# Fitting a nanobody to an FHA domain

The site on this FHA domain-containing protein from an Acidobacteriota bacterium poses a problem of mixed chemistry. Nonpolar side chains lie among charged ones on its strands and loops, so a binder must cover the former without leaving the latter stripped of water and unpaired. All structures and binding outcomes here are computed, and none has been measured.

Target: MIPSSRLALPNDKTITISVISGRSKGLAHRITNPKNSIGNIGSGANIEIDDPRVSSLHCAVGVTEDTVRLCDLDSTNGTYVNDERVQATNLEHLSEFCVGSTVLLVTILPKRPTDIR

Starting nanobody: QVQLQESGGGLVQAGGSLRLSCAASGSDIDDSAVGWYRQAPGKEREFVAGIYLFNRTKYADSVKGRFTISRDNAKNTVYLQMNSLKPEDTAVYYCAVATDFGRGFGRTGPEYYDYWGQGTQVTVSS

Predicted structure:
């Protein structure tokens, strides 16, 4: 097993980040890039959140074969997991994280194995 | 295992310029936190400049406006352009990298970095 900080999309999983609370509720972003920035509306981030307390380059989600990792990018108001401010942490299926007043949900679901060629 | 090799050091007169290079091998560093540190004789190693994910940069106050850190991902290399050099800039300069995603972002403490180069001497004469 290659010790992996190397970003790569897993062959066998679909990863989605969705907004479950806040002004952008209902937004869903299927991860198609192993590196994904999150920022406020108009920032040019890969995932834009309509929340004035979200920084233009607020946090990022990096994906490896084995991990989904959240890191804060020196945001003004912080990135929170389980009500605690984080700098970087791994996320699991159904992990939630909060930026500004917005709550996001990570889903990590297997692709159907018989359809993987 | 990442290996780092600094180059570009030397002797220069005050007011002059040098460009340091930090070439990495053994892994890509294009998404990594990379820092430049310096150590003068008898002093602790101090932070000079860092480049982080999405090319966010930080500088020590003593070098702000004079030094510029940059990255060339095609060459797996980070540069430190040093302008308006002063005798106080005399030191051995080290580069360092933290390879895990998000590790070391925005941080200037040496404990966040996993791999270090051997250093290159910069000497600024009056």
């Amino acid at each position: 097993m290659i010790p992996s900080s190397r970003l790569a999309l897993p062959n066998d999983k679909t990863i989605t980040i969705s907004v479950i609370s806040g002004r952008s509720k209902g937004l869903a972003h299927r991860i198609t890039n192993p590196k994904n920035s999150i920022g406020n509306i108009g920032s040019g981030a890969n995932i834009e959140i309509d929340d004035p307390r979200v920084s233009s380059l607020h946090c990022a989600v990096g994906v490896t074969e084995d991990t989904v990792r959240l890191c804060d990018l020196d945001s003004t108001n912080g990135t929170y997991v389980n009500d605690e401010r984080v700098q970087a942490t791994n996320l699991e299926h159904l992990s939630e994280f909060c930026v500004g007043s917005t709550v996001l949900l990570v889903t990590i679901l297997p692709k159907r194995p018989t359809d993987i060629r | 295992q990442v290996q780092l090799q600094e180059s570009g050091g030397g002797l220069v007169q005050a007011g002059g310029s040098l460009r340091l290079s930090c070439a990495a091998s053994g892994s890509d560093i294009d998404d990594s936190a990379v820092g430049w540190y310096r150590q003068a004789p008898g002093k602790e190693r101090e932070f000079v400049a860092g480049i982080y994910l999405f090319n966010r940069t930080k500088y020590a106050d003593s070098v702000k406006g004079r030094f510029t850190i940059s990255r060339d991902n095609a060459k797996n290399t980070v540069y430190l352009q040093m302008n308006s050099l002063k005798p106080e800039d005399t030191a051995v300069y080290y580069c360092a990298v933290a390879t895990d995603f998000g590790r070391g972002f925005g941080r200037t403490g040496p404990e966040y970095y996993d791999y270090w180069g051997q250093g290159t001497q910069v000497t600024v004469s009056s």

Numbering runs sequentially along each chain, not by an antibody scheme. Every swap is in the binder, and each mutant is compared with the template, the best design so far.

## 1. F54W + F105L

In CDR2, Phe54 packs against the target's Lys35, Ser37, Leu57, Ala60 and Leu73. Phe105 in CDR3 also touches Leu73. The pair is predicted to weaken binding greatly, and no reliable pose emerges. Tryptophan may be too bulky at 54, though either swap could be responsible.

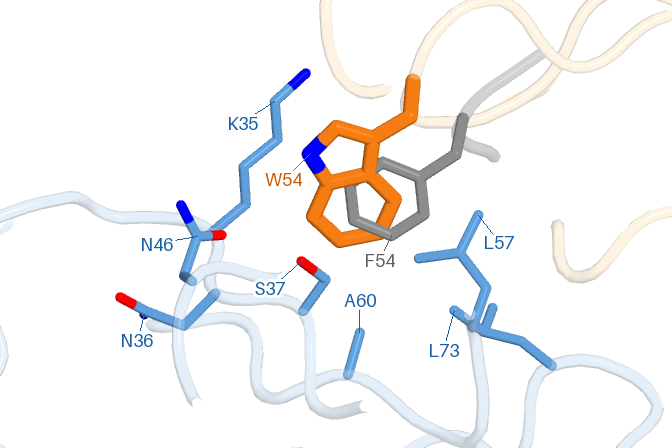
F54W near target Lys35, Leu57 and Leu73, with the old side chain gray, the new one orange and target residues blue. Only one of the repeated predictions is pictured each time, with dashes for its possible hydrogen bonds; only those that persist from model to model count as bonds in the text.

## 2. F105L + R107F

Phe105 rests on target Leu73, and Arg107 on target Gln87. Our model suggests that these swaps hinder recognition. Both contacts survive and Leu105 adds target Cys71. Binder Asp100 gains a salt bridge to target Arg69, but binder Phe101 loses its backbone hydrogen bond to that residue. This lost bond may contribute to the decline.

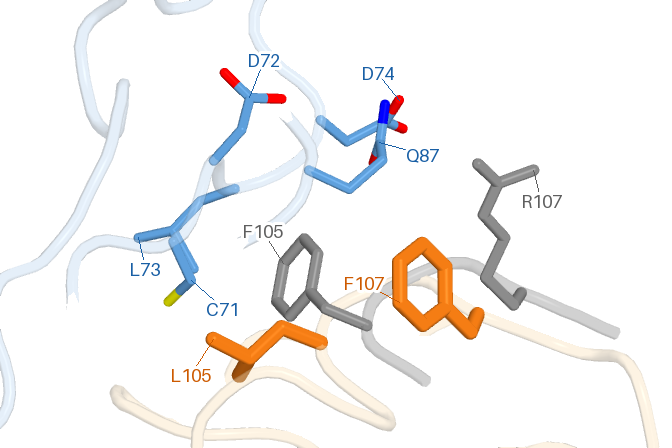
F105L + R107F near target Cys71, Leu73 and Gln87.

## 3. T99V + D100E

In CDR3, the backbone of Thr99 hydrogen-bonds to target Ser5, which Asp100 only grazes. With these swaps, contact with the target should strengthen. Val99 has no steady partner, but Glu100 packs against target Arg69 and forms a salt bridge with it. Glutamate's extra methylene plausibly supplies the reach, although valine may also contribute. This mutant becomes the template.

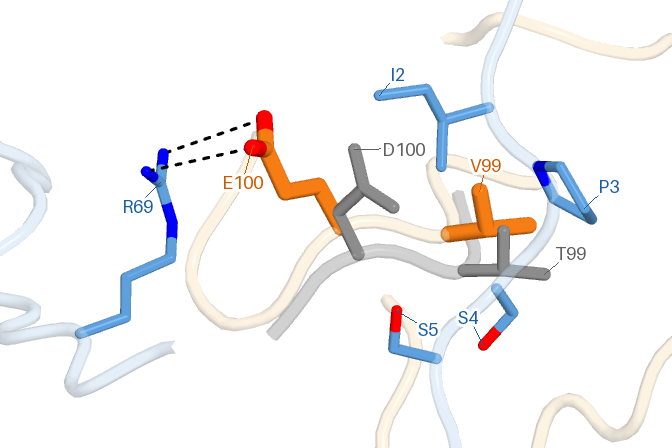
T99V + D100E near target Ser5 and Arg69.

## 4. K58Y + F101Y

Lys58 in CDR2 pairs with target Asp74. Phe101 sits among the target's Leu7, Lys35, Ala60, Val61, Gly62, Arg69 and Cys71. The swaps sharply weaken predicted binding, leaving no dependable pose. One removes a salt bridge, while the other may force a hydroxyl into a snug, largely nonpolar pocket.

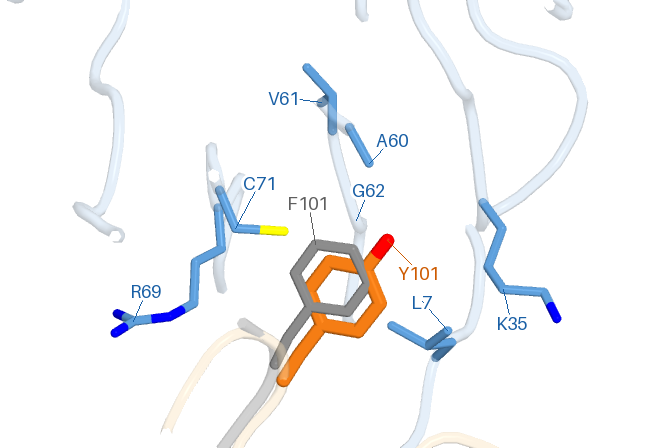
F101Y near target Leu7, Ala60, Gly62 and Cys71.

## 5. K58R + F101M

The same salt bridge and pocket are involved. Modelling suggests that this pair hinders recognition. Arg58 keeps the charge but no steady contact. Met101 retains target Leu7, Ala60, Gly62, Cys71 and the backbone bond to Arg69, yet no longer packs against Lys35, Val61 or Arg69. A flexible chain probably fills the pocket less fully than a flat ring.

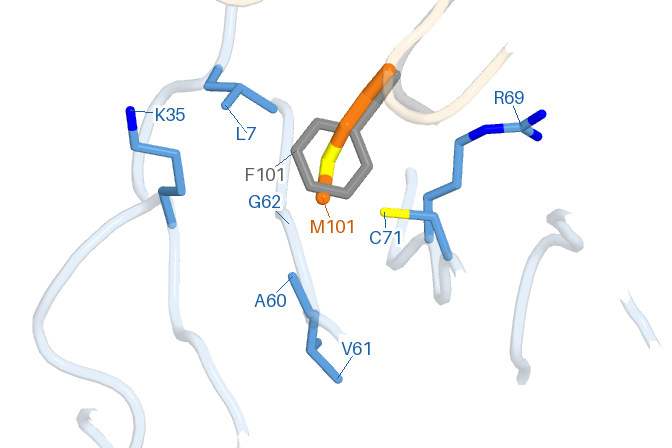
F101M near target Leu7, Lys35, Val61 and Arg69.

## 6. S27T + F105W

Ser27 in CDR1 has no steady partner, while Phe105 now lies against target Leu73 and Asp74. When both are swapped, contact should weaken. Thr27 stays unengaged, Trp105 extends to target Leu57, and binder Asp30 gains bonds to target Lys35. These added contacts do not explain the decline.

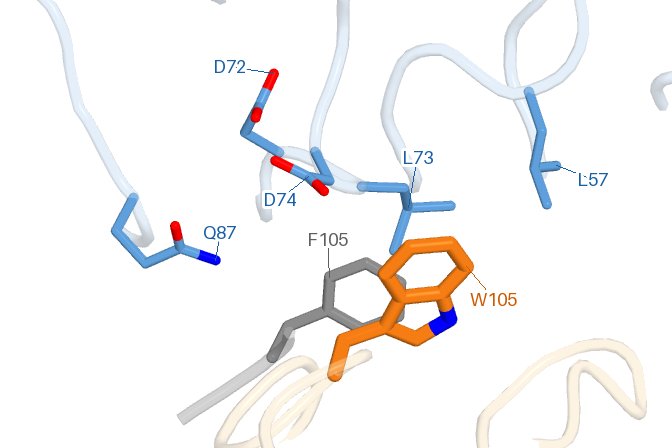
F105W near target Leu57, Leu73 and Asp74.

## 7. F101N + Y115V

Phe101 fills its pocket, whereas Tyr115, late in CDR3, makes no lasting target contact. The pair is expected to weaken binding severely, and the pose becomes uncertain. Small, polar asparagine is probably a poor match for the pocket, although Tyr115 could matter to loop shape.

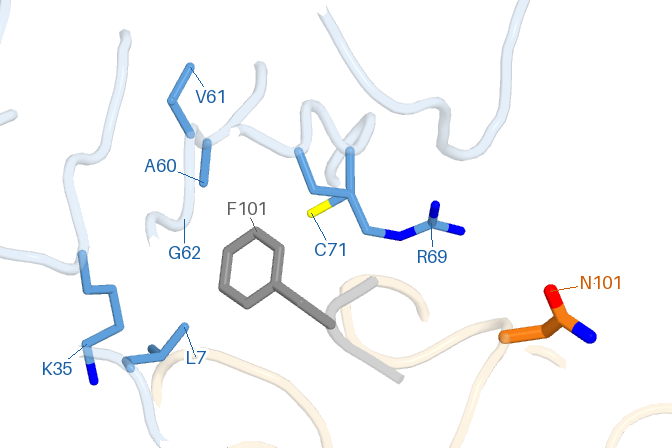
F101N, laid onto the earlier design's pose, near target Leu7, Ala60 and Cys71.

## 8. G102P + F105W

Gly102 in CDR3 brushes target Cys71, Gln87 and Ala88, and Phe105 covers Leu73 and Asp74. The model indicates much poorer recognition. Pro102 packs against target Arg69 and Cys71, and Trp105 shifts toward Ala60 and Cys71. Binder Glu100 loses Arg69, and Phe101 loses Ala60. Since F105W costs less in mutant 6, proline's restricted backbone may be distorting the loop.

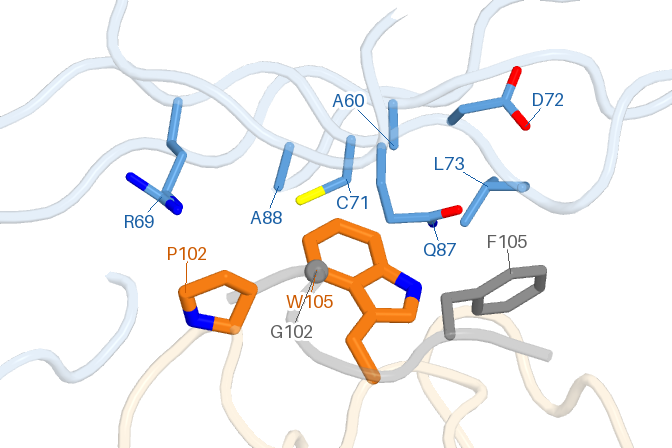
G102P + F105W near target Arg69, Cys71 and Leu73.

## 9. D31E + G102Y

Asp31 in CDR1 touches target Leu7 and forms a salt bridge with Lys35, while Gly102 skims the surface near Cys71. With these swaps, contact should weaken greatly. No convincing pose remains. Glutamate preserves the charge, so suspicion falls more on a large ring replacing glycine.

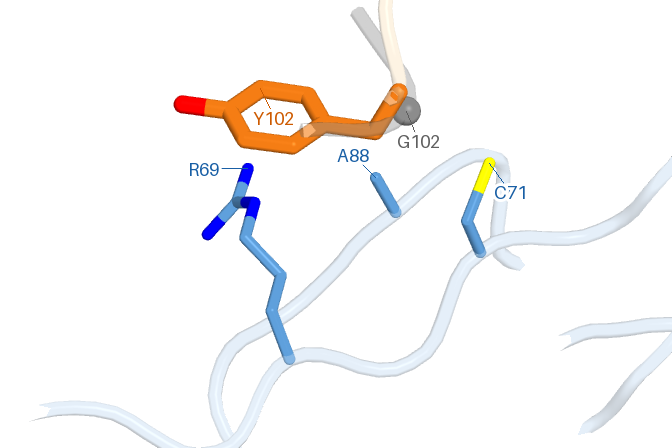
G102Y near target Arg69, Cys71 and Ala88.

## 10. D31N + P110A

Asp31 meets target Leu7 and Lys35, and Pro110 in CDR3 has no steady partner. The pair strengthens predicted binding. Asn31 keeps Leu7 and hydrogen-bonds to Lys35, while neighboring Asp30 takes up the salt bridge and adds a backbone bond. Binder Leu53 also packs against target Leu73. One acid may suffice for this lysine, though Ala110, still out of contact, could help indirectly. Both swaps join the template.

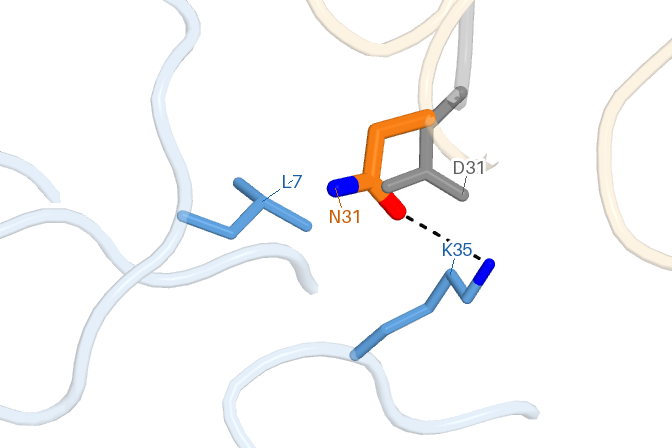
D31N near target Leu7 and Lys35.

## 11. N31T + G102W

Asn31 contacts target Leu7 and Lys35, and Gly102 lightly touches Cys71. Our model suggests that these swaps severely hinder recognition, with no trustworthy pose. Tryptophan may crowd the surface or strain the loop, and the shorter threonine may miss Lys35.

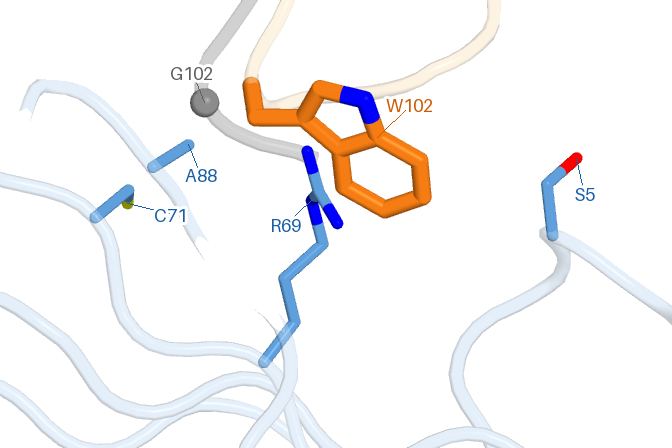
G102W near target Arg69, Cys71 and Ala88.

## 12. F105K + G106K

Phe105 covers target Leu73 and Asp74, and Gly106 just reaches Asp74. When both become lysine, contact should weaken sharply. Neither pairs with Asp74: Lys105 only grazes target Gln87, and Lys106 has no steady partner. Binder Glu100 loses Arg69, and Arg107 loses a hydrogen bond to Gln87. A nearby acid apparently does not justify trading away nonpolar packing.

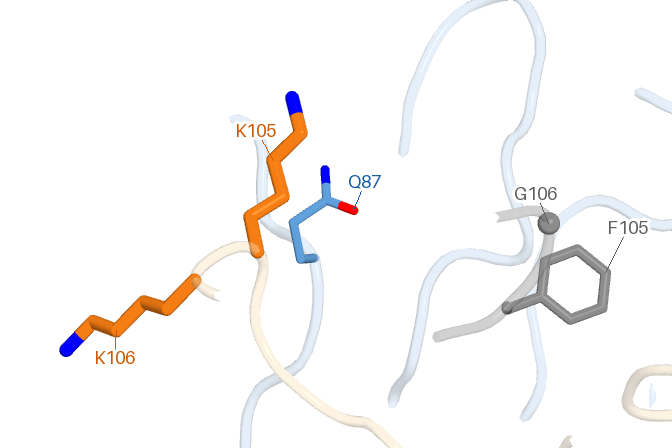
F105K + G106K near target Gln87, with the old binder laid onto the new pose.

## 13. D30N + G102E

Asp30 holds target Lys35 by a salt bridge and a backbone bond, while Gly102 brushes Cys71. The swaps are predicted to weaken binding greatly. Asn30 keeps only the backbone bond. Glu102 reaches the target's Met1, Ile2, Cys71 and Ala88 and pairs with Arg69, which binder Glu100 loses. The new salt bridge thus seems merely to replace another, while the one to Lys35 disappears.

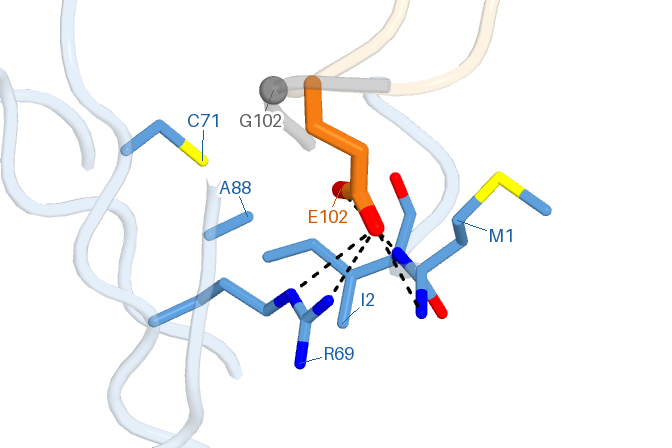
G102E near target Met1, Ile2 and Arg69.

## 14. F101I + G106R

Phe101 occupies the pocket beside target Leu7, and Gly106 skims Asp74. Modelled recognition falls steeply, and no pose is well supported. Isoleucine is nonpolar, but its branched shape may fit poorly where a ring lay. Arginine could also disturb the loop.

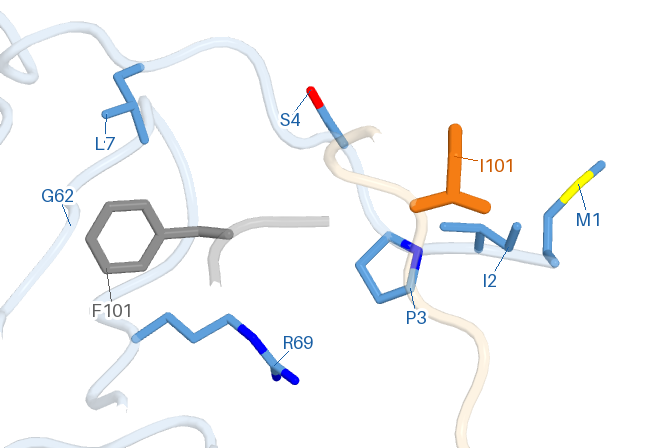
F101I, laid onto the earlier design's pose, near target Leu7, Gly62 and Arg69.

## 15. I29V + F105Y

Ile29 in CDR1 has no steady target contact, and Phe105 lies on target Leu73 and Asp74. With this pair, contact should strengthen. Val29 remains unengaged, Tyr105 keeps both partners, and binder Arg107 gains a salt bridge to Asp74. Tyrosine may suit this partly polar spot by keeping the ring and adding a hydroxyl, but its effect cannot be separated from valine's. This mutant becomes the template.

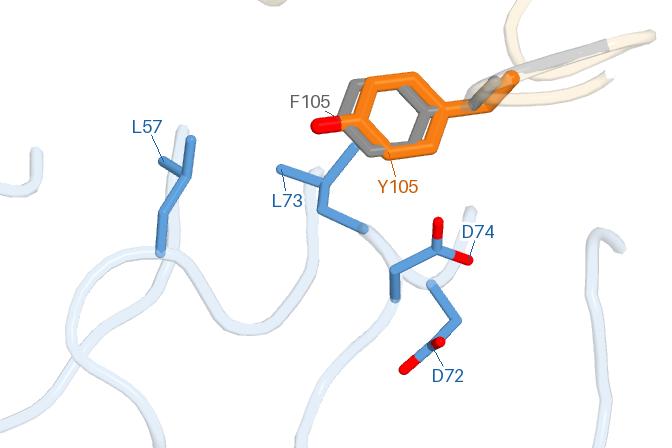
F105Y near target Leu73 and Asp74.

## 16. F54Q + R56Y

Phe54 packs into the patch around target Leu57, Ala60 and Leu73, and Arg56 in CDR2 pairs with Asp74. The swaps drastically weaken predicted binding, and no credible pose is found. Losing nonpolar packing and a salt bridge together is the likely cause.

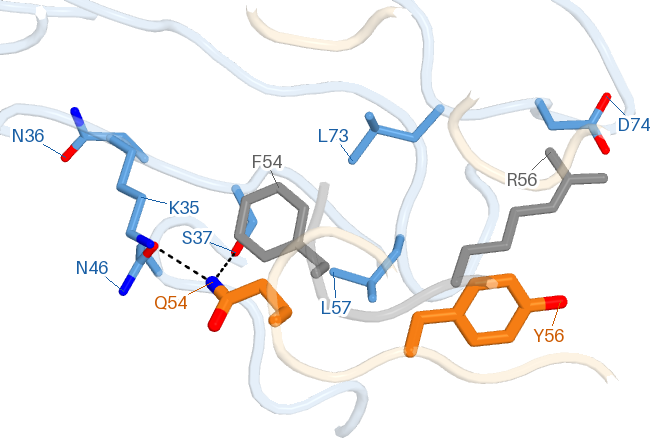
F54Q + R56Y near target Leu57, Leu73 and Asp74.

## What the target asks of a binder

The best design is mutant 15, carrying I29V + D31N + T99V + D100E + F105Y + P110A. It is predicted to bind far better than the starting nanobody, with a confidently modelled interface.

Final nanobody: QVQLQESGGGLVQAGGSLRLSCAASGSDVDNSAVGWYRQAPGKEREFVAGIYLFNRTKYADSVKGRFTISRDNAKNTVYLQMNSLKPEDTAVYYCAVAVEFGRGYGRTGAEYYDYWGQGTQVTVSS

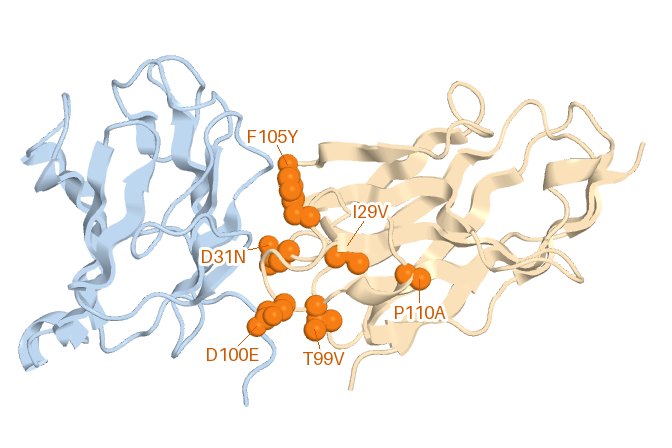
The final complex, with the target pale blue, the binder pale orange and side chains that differ from the start as orange spheres.

The predictions favor aromatic rings at the center: binder Phe101 in the pocket between target Leu7 and Cys71, Phe54 on Leu57, Ala60 and Leu73, and Tyr105 over Leu73 and Asp74. Around them they favor complementary charges, with binder Asp28 facing target Arg6, Asp30 facing Lys35, Glu100 facing Arg69, and Arg56 and Arg107 facing Asp74. Neutral Asn31 adds hydrogen bonds to target Lys35 and Ser5, and the binder backbone at 99 to 101 bonds to Ser4, Ser5 and Arg69.

They disfavor replacing Phe54, Phe101, Gly102 or Gly106, putting leucine, tryptophan or lysine at 105, and pulling Glu100 away from Arg69. Because every swap comes with a partner, these preferences are inferences from pairs. Throughout, adding contacts appears to matter less than preserving the fit of the central rings and their charged neighbors.